# Mutating a minibinder against a HEAT repeat protein

The target is a HEAT repeat domain-containing protein from Pseudomonadota.

Target sequence: MLLASCAGGPPSAEPPAATGAAPQEQPAAAADGTAEGFASLRDEIHYYLERLSDRAFTETYGGEEHPRTWYTAAEALGRIGAPAVPHLVPYLDSDDPWELKLALYALMLASQDPTVTSQTGGEYIRLGTVLDERENAGNRAIARDWWKRWGHLWD

Starting binder sequence: NERRREKKKLIKFLAQLLLLNRKAAAAAEALAAELEAKAEAGDYDIEYIKEKTEEYLEKHGSQIAEVILEHIYDILEDLQELAEEEAQ

The predicted pose of the binder on its target:
């Protein structure tokens, strides 16, 4: 399941309606692309990367008593796996703590792809506490160390 | 209604989380596809869904990252709560 590149500009651009984020839907493009309806895997990765910093690109579940957040872009990049990894690594330099925590979460998930772990002897980006911006610095160091050791797999 | 939409959303999230465990890819793909089909058909036997998910985790869960397991159990708990509300 789970659009055009003419989305609204920076936070000061008002005509793209940042208010009232629509329910998250992946493009319903023709089935001859990815299973999610994108024309290519590269387009799908780009789409979700652009949305890592979008605080409204989430789903809430668990109701009022146990509210939880589904981080749609990070989950999708994690599902994509090994192809997403090199595209996520530059996001470790993000100055936006929200974007950084989601890039870290996506990297932890994507590095568990068997096409990666079969070549690393089972090593993936094993973060400490995830989805906590206060842990970003420690988690970033873990991710950078892993990429230093294993980034050559994408050469 | 709202409860039906919530069940559909939760079942679809569960299916996506199962696909993240690629070491048991055939089993994960089969269960995820079944859950997606049930979500689209509105066929929500929550006890069945819990049983199949727990069976999968018993066989394959040792290779799933802790945060993903927590998400899976959170979703199963939410589904159980919705099922209990329907039984009233």
């Amino acid at each position: 399941m789970l659009l055009a590149s003419c989305a609204g500009g920076p936070p000061s651009a008002e005509p793209p309606a940042a208010t009232g984020a629509a329910p998250q839907e992946q493009p319903a493009a023709a089935a001859d692309g990815t299973a999610e309806g994108f024309a290519s895997l590269r387009d799908e990765i780009h789409y979700y990367l652009e949305r890592l910093s979008d605080r409204a690109f989430t789903e809430t579940y668990g109701g009022e008593e146990h509210p939880r957040t589904w981080y749609t872009a990070a989950e999708a990049l994690g599902r994509i796996g090994a192809p997403a990894v090199p595209h996520l690594v530059p996001y470790l330099d993000s100055d936006d703590p929200w974007e950084l925590k989601l890039a870290l979460y996506a990297l932890m998930l994507a590095s568990q792809d068997p096409t990666v772990t079969s070549q690393t002897g089972g090593e993936y980006i094993r973060l400490g506490t995830v989805l906590d911006e206060r842990e970003n610095a420690g988690n970033r160091a873990i991710a950078r160390d892993w990429w230093k050791r294993w980034g050559h797999l994408w050469d | 209604n709202e409860r039906r939409r919530e069940k559909k959303k939760l079942i679809k999230f569960l299916a996506q989380l199962l696909l993240l465990n690629r070491k048991a890819a055939a089993a994960a793909e089969a269960l995820a596809a079944e859950l997606e089909a049930k979500a689209e058909a509105g066929d929500y036997d929550i006890e069945y869904i819990k049983e199949k998910t727990e069976e999968y985790l018993e066989k394959h869960g040792s290779q799933i990252a802790e945060v993903i397991l927590e998400h899976i159990y959170d979703i199963l708990e939410d589904l159980q709560e919705l099922a209990e509300e329907e039984a009233q």

Every structure and outcome here is computed rather than measured, so treat each as a plausible guess.

1. Does F13Q/Q16E/K23W do anything to predicted binding? Yes, it weakens it, and the starting design remains the parent. In the binder's first helix, Phe13 rests against target Glu59, Tyr61 and Trp70, while Gln16 touches Trp70 and hydrogen-bonds to target Arg79. The binder's loop residue Lys23 only grazes target Pro114. The candidate cannot be placed reliably, so its contacts are unknown and no single mutation takes the blame.

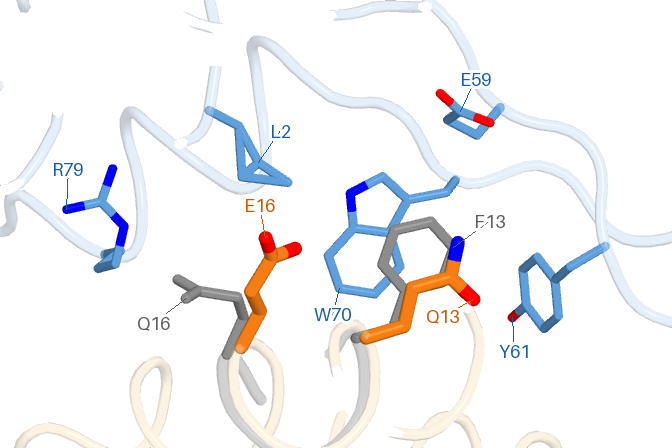
F13Q/Q16E overlaid on the parent's pose, with old side chains gray, new ones orange, and target residues including Glu59, Tyr61, Trp70 and Arg79 blue. Throughout, dashed lines are the polar contacts of just the one model drawn; the description keeps to bonds found in a majority of the models.

2. Would K9R/L20V/D78N be expected to bind any differently from the parent? No, essentially no differently, so the parent stays. Binder Arg9 keeps lysine's hydrogen bond to the target's Thr60 backbone and adds a salt bridge with Glu59. Binder Val20 retains leucine's contact with target Leu109 but loses Gly78 and Arg79. In the fourth helix, Asn78 trades a salt bridge with target Arg68 for contact with Gly62. Gains and losses may cancel.

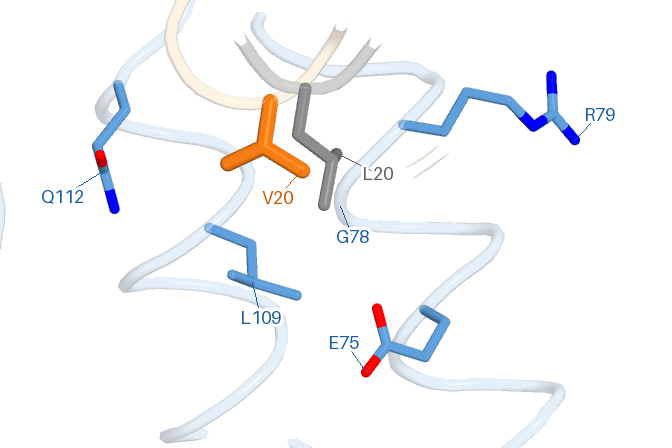
L20V beside target Glu75, Gly78, Arg79, Leu109 and Gln112.

3. Does L20V alone compromise predicted binding? No, it is an improvement and becomes the parent. Valine again keeps only target Leu109, while binder Ala65 gains contact with target Tyr124. The smaller side chain may let this particular binder settle differently. The comparison also suggests that K9R and D78N together offset its benefit in the previous candidate.

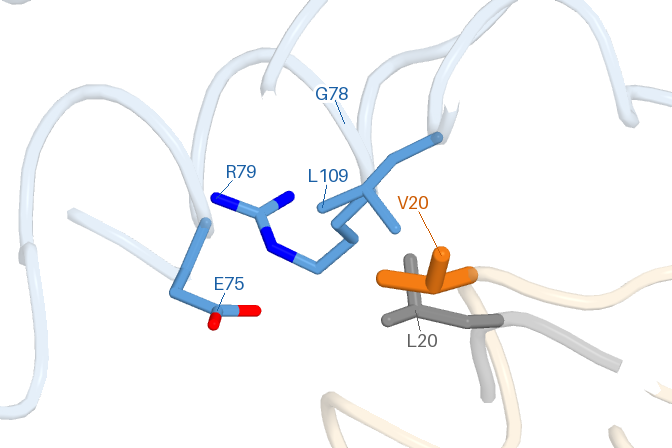
L20V beside target Glu75, Gly78, Arg79 and Leu109.

4. Does K9H/A65Q/D78E affect modelled binding at all? Yes, it weakens it, and the mutations are dropped. All three replace interface residues: binder Lys9 bonds to target Glu59 and Thr60, Ala65 lies against target Tyr124, and Asp78 pairs with target Arg68. With no dependable placement for the candidate, the cause stays open.

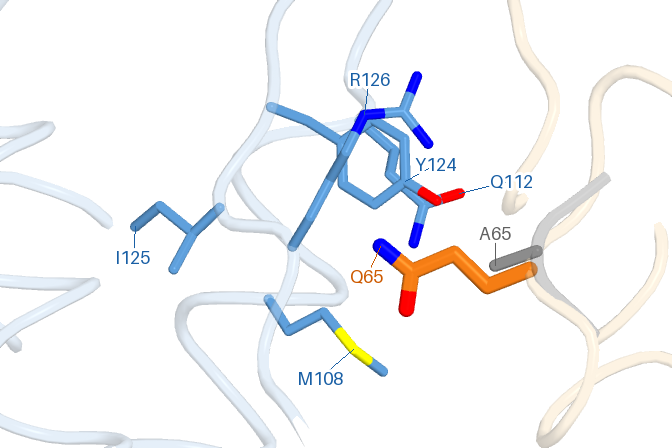
A65Q overlaid on the parent's pose, near target Met108, Gln112 and Tyr124.

5. Would Q16R change how the binder is predicted to hold the target? Yes, it holds more weakly, and the parent stays. The mutation removes the glutamine that touches target Trp70 and hydrogen-bonds to Arg79. A positive charge near that target arginine could be unfavorable in this setting, but the candidate's position is too uncertain to tell.

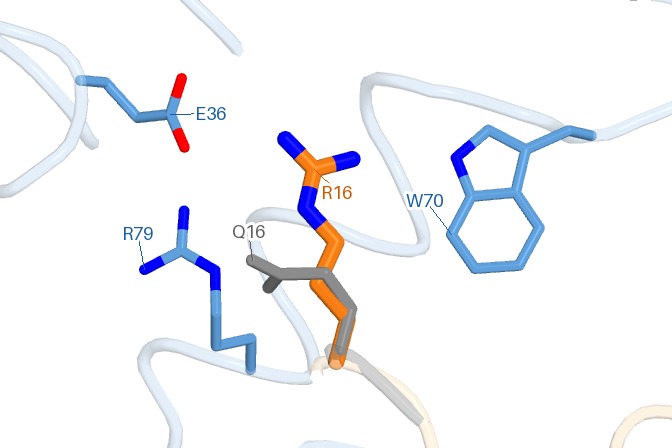
Q16R overlaid on the parent's pose, near target Glu36, Trp70 and Arg79.

6. Does Q16R/L17I/E29K compromise computed binding? No, it improves it, and all three mutations carry forward. The binder shifts, and its Arg16 forms a salt bridge with target Glu59 in place of glutamine's contacts. Binder Ile17 lies against target Trp70 as leucine does, and Lys29, in the second helix, makes no lasting contact. Binder Val20 also reaches Trp70, and Arg22 moves from target Pro114 to Arg79. Since Q16R alone fares worse, arginine apparently needs one or both companions to find its acidic partner.

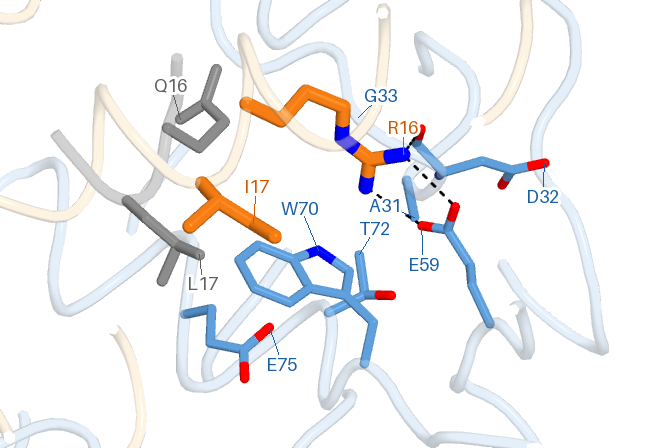
Q16R/L17I with target residues including Glu59, Trp70, Thr72 and Glu75.

7. Does F13E do anything to predicted binding? Yes, it weakens it greatly and is discarded. Glutamate keeps contact with target Tyr61 and hydrogen-bonds to the Gly62 backbone, but loses the ring's contacts with Glu59 and Trp70. The binder shifts, and its Val20 and His71 also leave Trp70. The new bond probably cannot repay so much lost packing around the target's tryptophan.

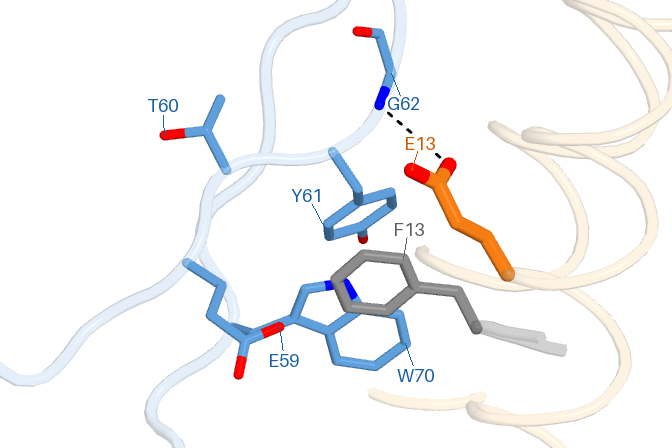
F13E beside target Glu59, Thr60, Tyr61, Gly62 and Trp70.

8. Would H60F be expected to bind differently from the parent? Yes, more weakly, so histidine stays. Neither residue at this third-helix position touches the target consistently. Elsewhere, binder Lys23 loses target Gln112 and Tyr124, and binder His71 loses target Tyr61 as Lys9 gains it. The effect seems indirect, and the contacts do not reveal how it arises.

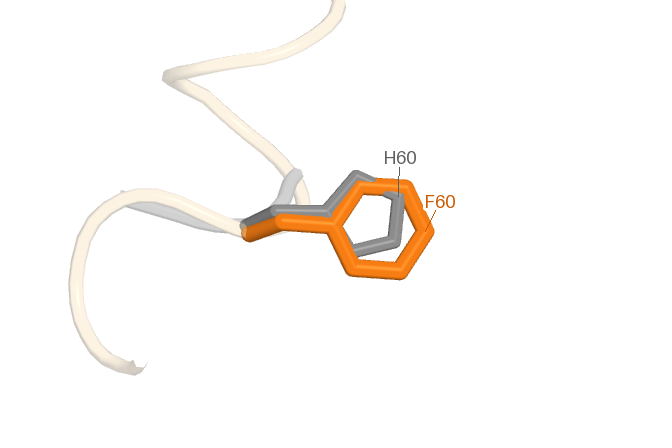
H60F with the parent overlaid on the candidate's pose and no target residue near enough to draw.

9. Does K23I/Q63D/A65P compromise modelled binding? No, it matches the parent, which is retained. Binder Pro65 settles against target Met108 and Gln112, which alanine only brushes. Binder Ile23, however, gives up lysine's packing against target Gln112 and Tyr124, keeping just a glancing touch on the former. Position 63 of the binder remains marginal. One loop position may gain what the other loses.

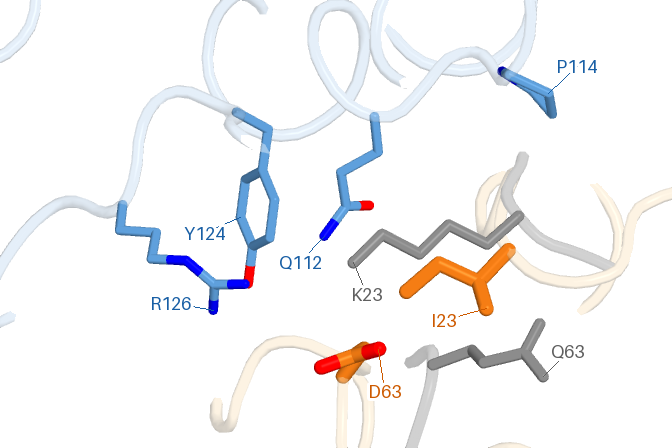
K23I/Q63D near target Gln112, Pro114, Tyr124 and Arg126.

10. Does K23I/A25E/A65P have any effect on predicted binding? Yes, it strengthens it, making this the new parent. Binder Pro65 again meets target Met108 and Gln112, and now Ile23 also rests on Gln112. Binder Asn21 gains contact with target Leu109 and a hydrogen bond to Gln112, while Val20 bonds backbone to backbone with target Arg79. This closer fit may explain the gain, though binder Glu25 has no steady contact and its role is unclear.

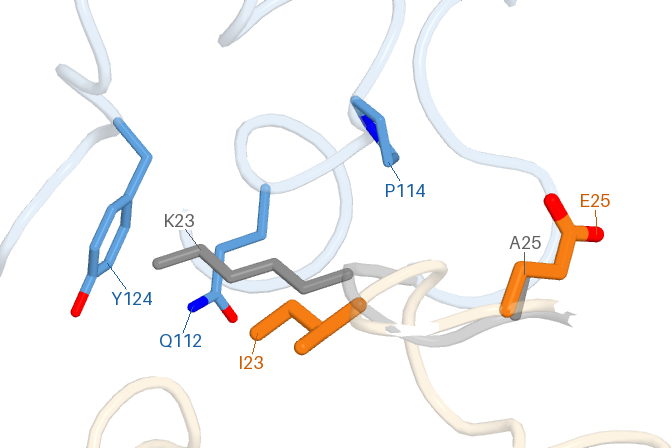
K23I/A25E near target Gln112, Pro114 and Tyr124.

11. Would L19A/R22M/I23T leave computed binding any different? Yes, far weaker, and it is set aside. Binder Ala19 loses a faint contact with target Arg79, and Thr23 loses isoleucine's hold on target Gln112. Binder Met22 keeps target Asp113 and adds Arg79 and Pro114, but lacks arginine's complementary charge. The binder shifts, breaking Val20's backbone bond to Arg79, so disturbed loop geometry is a plausible cause.

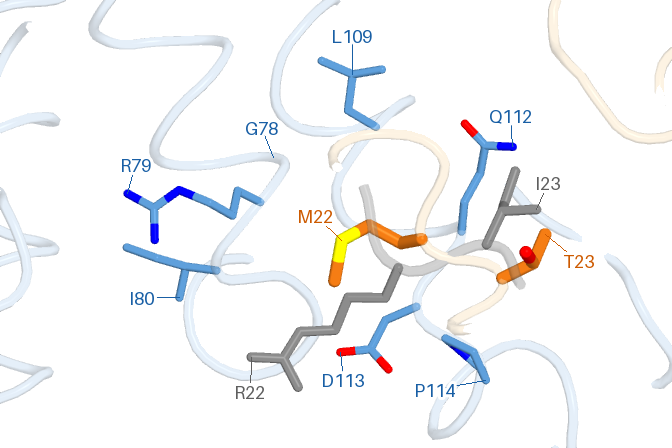
R22M/I23T with target residues including Arg79, Gln112, Asp113 and Pro114.

12. Does H71M/E81D compromise predicted binding? No, it is an improvement, and both fourth-helix mutations are kept. Met71 stays against target Trp70 but gives up histidine's packing and hydrogen bond with Tyr61. Binder Asp81 loses a slight touch on target His66. Flexible, nonpolar methionine may suit the tryptophan surface, but contacts are only lost here and do not explain the gain.

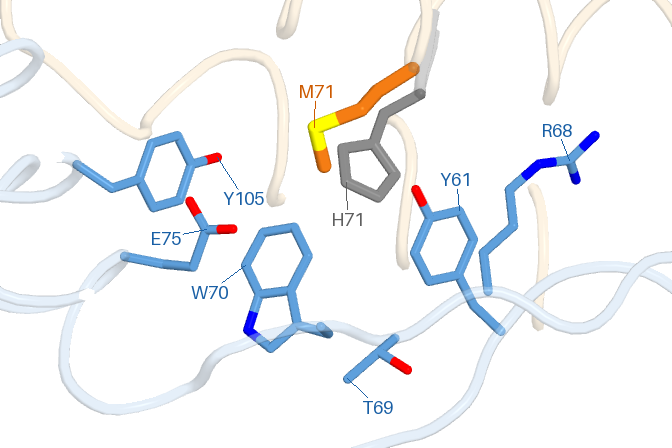
H71M with target residues including Tyr61, Arg68, Trp70 and Tyr105.

13. Does V20K/P65H/D78L do anything to modelled binding? Yes, it weakens it sharply, and the parent stays. Binder Lys20 gains a salt bridge with target Glu75 and a hydrogen bond to Tyr105, but abandons Trp70, Leu109 and Arg79. Binder His65 keeps target Met108 and exchanges Gln112 for Val130 and backbone bonds to Leu127 and Gly128. Binder Leu78 cannot form the salt bridge with target Arg68. The new polar bonds seem a poor trade for what is lost.

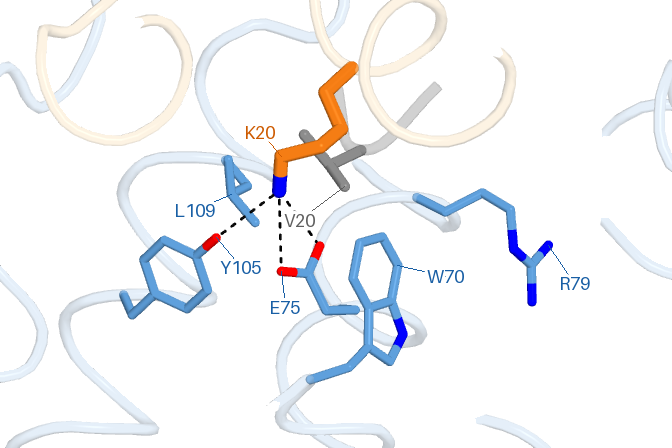
V20K beside target Trp70, Glu75, Arg79, Tyr105 and Leu109.

14. Would F13D/V20L/I75V be expected to bind any differently? Yes, more strongly, and it becomes the parent. Binder Asp13 keeps target Tyr61, loses Glu59 and Trp70, and bonds to the Gly62 backbone, just as Glu13 does in candidate 7. Here, though, binder Leu20 maintains contact with target Trp70, Glu75 and Leu109, its backbone bond switching from Arg79 to Gln112. Binder Val75 stays on target Tyr61, joined by Ile17, which leaves Trp70. Leucine's longer reach may help compensate for the missing ring, but no mutation is isolated.

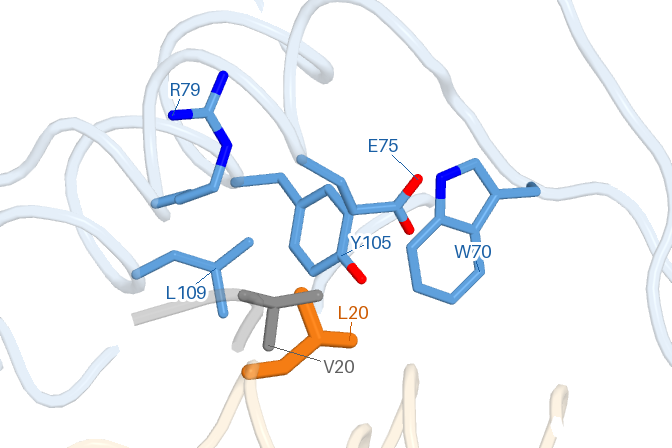
V20L beside target Trp70, Glu75, Arg79, Tyr105 and Leu109.

15. Does E2K/L18I/E36V compromise computed binding? No, it matches the parent and is not adopted. Binder Lys2 removes a like-charge pairing with target Glu64 but scarcely reaches it. Binder positions 18 and 36 have no stable target contact before or after. Repulsion at this end of the helix may cost little.

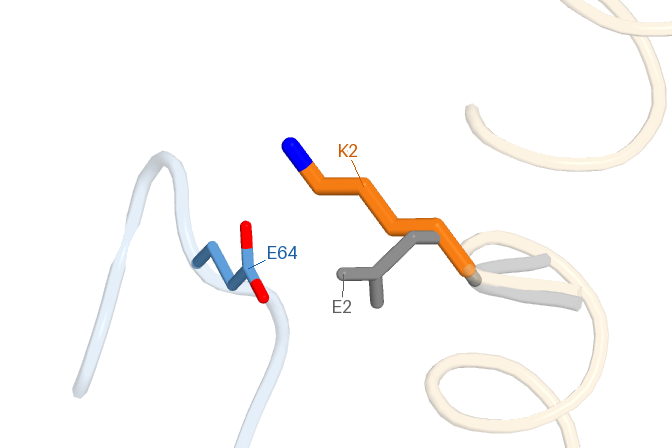
E2K near target Glu64.

16. Does Q63D alter predicted binding at all? Not really, it is neutral, and the parent stays. Gln63, in the binder's third helix, only skims target Tyr124, and aspartate makes no lasting contact, so there is apparently little to lose.

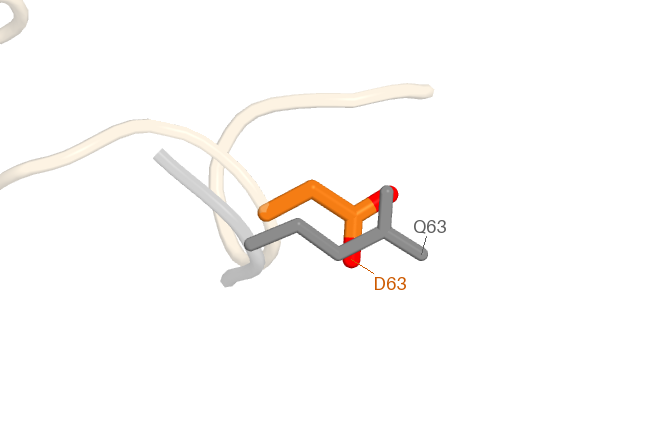
Q63D, with no target residue near enough to draw.

Candidate 14 is the best design overall, with a confidently modelled interface and predicted binding far better than the starting design's. It carries F13D/Q16R/L17I/K23I/A25E/E29K/A65P/H71M/I75V/E81D, and position 20 is back to leucine.

Final binder sequence: NERRREKKKLIKDLARILLLNRIAEAAAKALAAELEAKAEAGDYDIEYIKEKTEEYLEKHGSQIPEVILEMIYDVLEDLQDLAEEEAQ

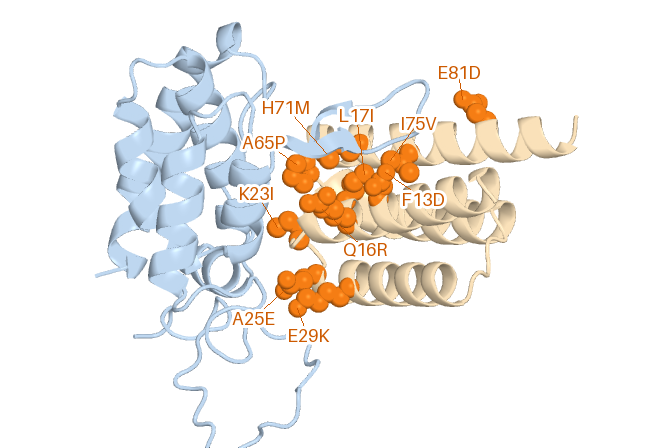
The final complex, with the target pale blue, the binder pale orange, and side chains that differ from the start as orange spheres.

The predictions favor a binder that covers target Tyr61, Trp70 and Leu109 with nonpolar side chains, here Ile17, Leu20, Met71 and Val75. Whether valine or leucine suits position 20 seems to depend on the surrounding sequence. In the binder's loops, Ile23 and Pro65 supply compact packing around target Gln112 and Tyr124, while nearby Val67 meets target Tyr105 and Val130.

Around this packing, they favor complementary charges: binder Arg16 with target Glu59, Arg22 with target Asp113, and Asp74 and Asp78 with target Arg68. Binder Lys9 hydrogen-bonds to the target's backbone, and position 13 can offer either an aromatic ring or, with suitable companions, an aspartate that bonds to target Gly62.

The predictions disfavor candidates that strip several contacts from target Trp70, or whose mutations include lysine at binder position 20, loss of the acid at 78 or disruption of the loop at 22 and 23, though none of these last three is tested alone. Above all, avoid judging a charge at binder position 13 or 16 apart from its neighbors: Q16R and F13E each fare worse alone, yet arginine at 16 and an acid at 13 both appear in the design with the strongest predicted binding.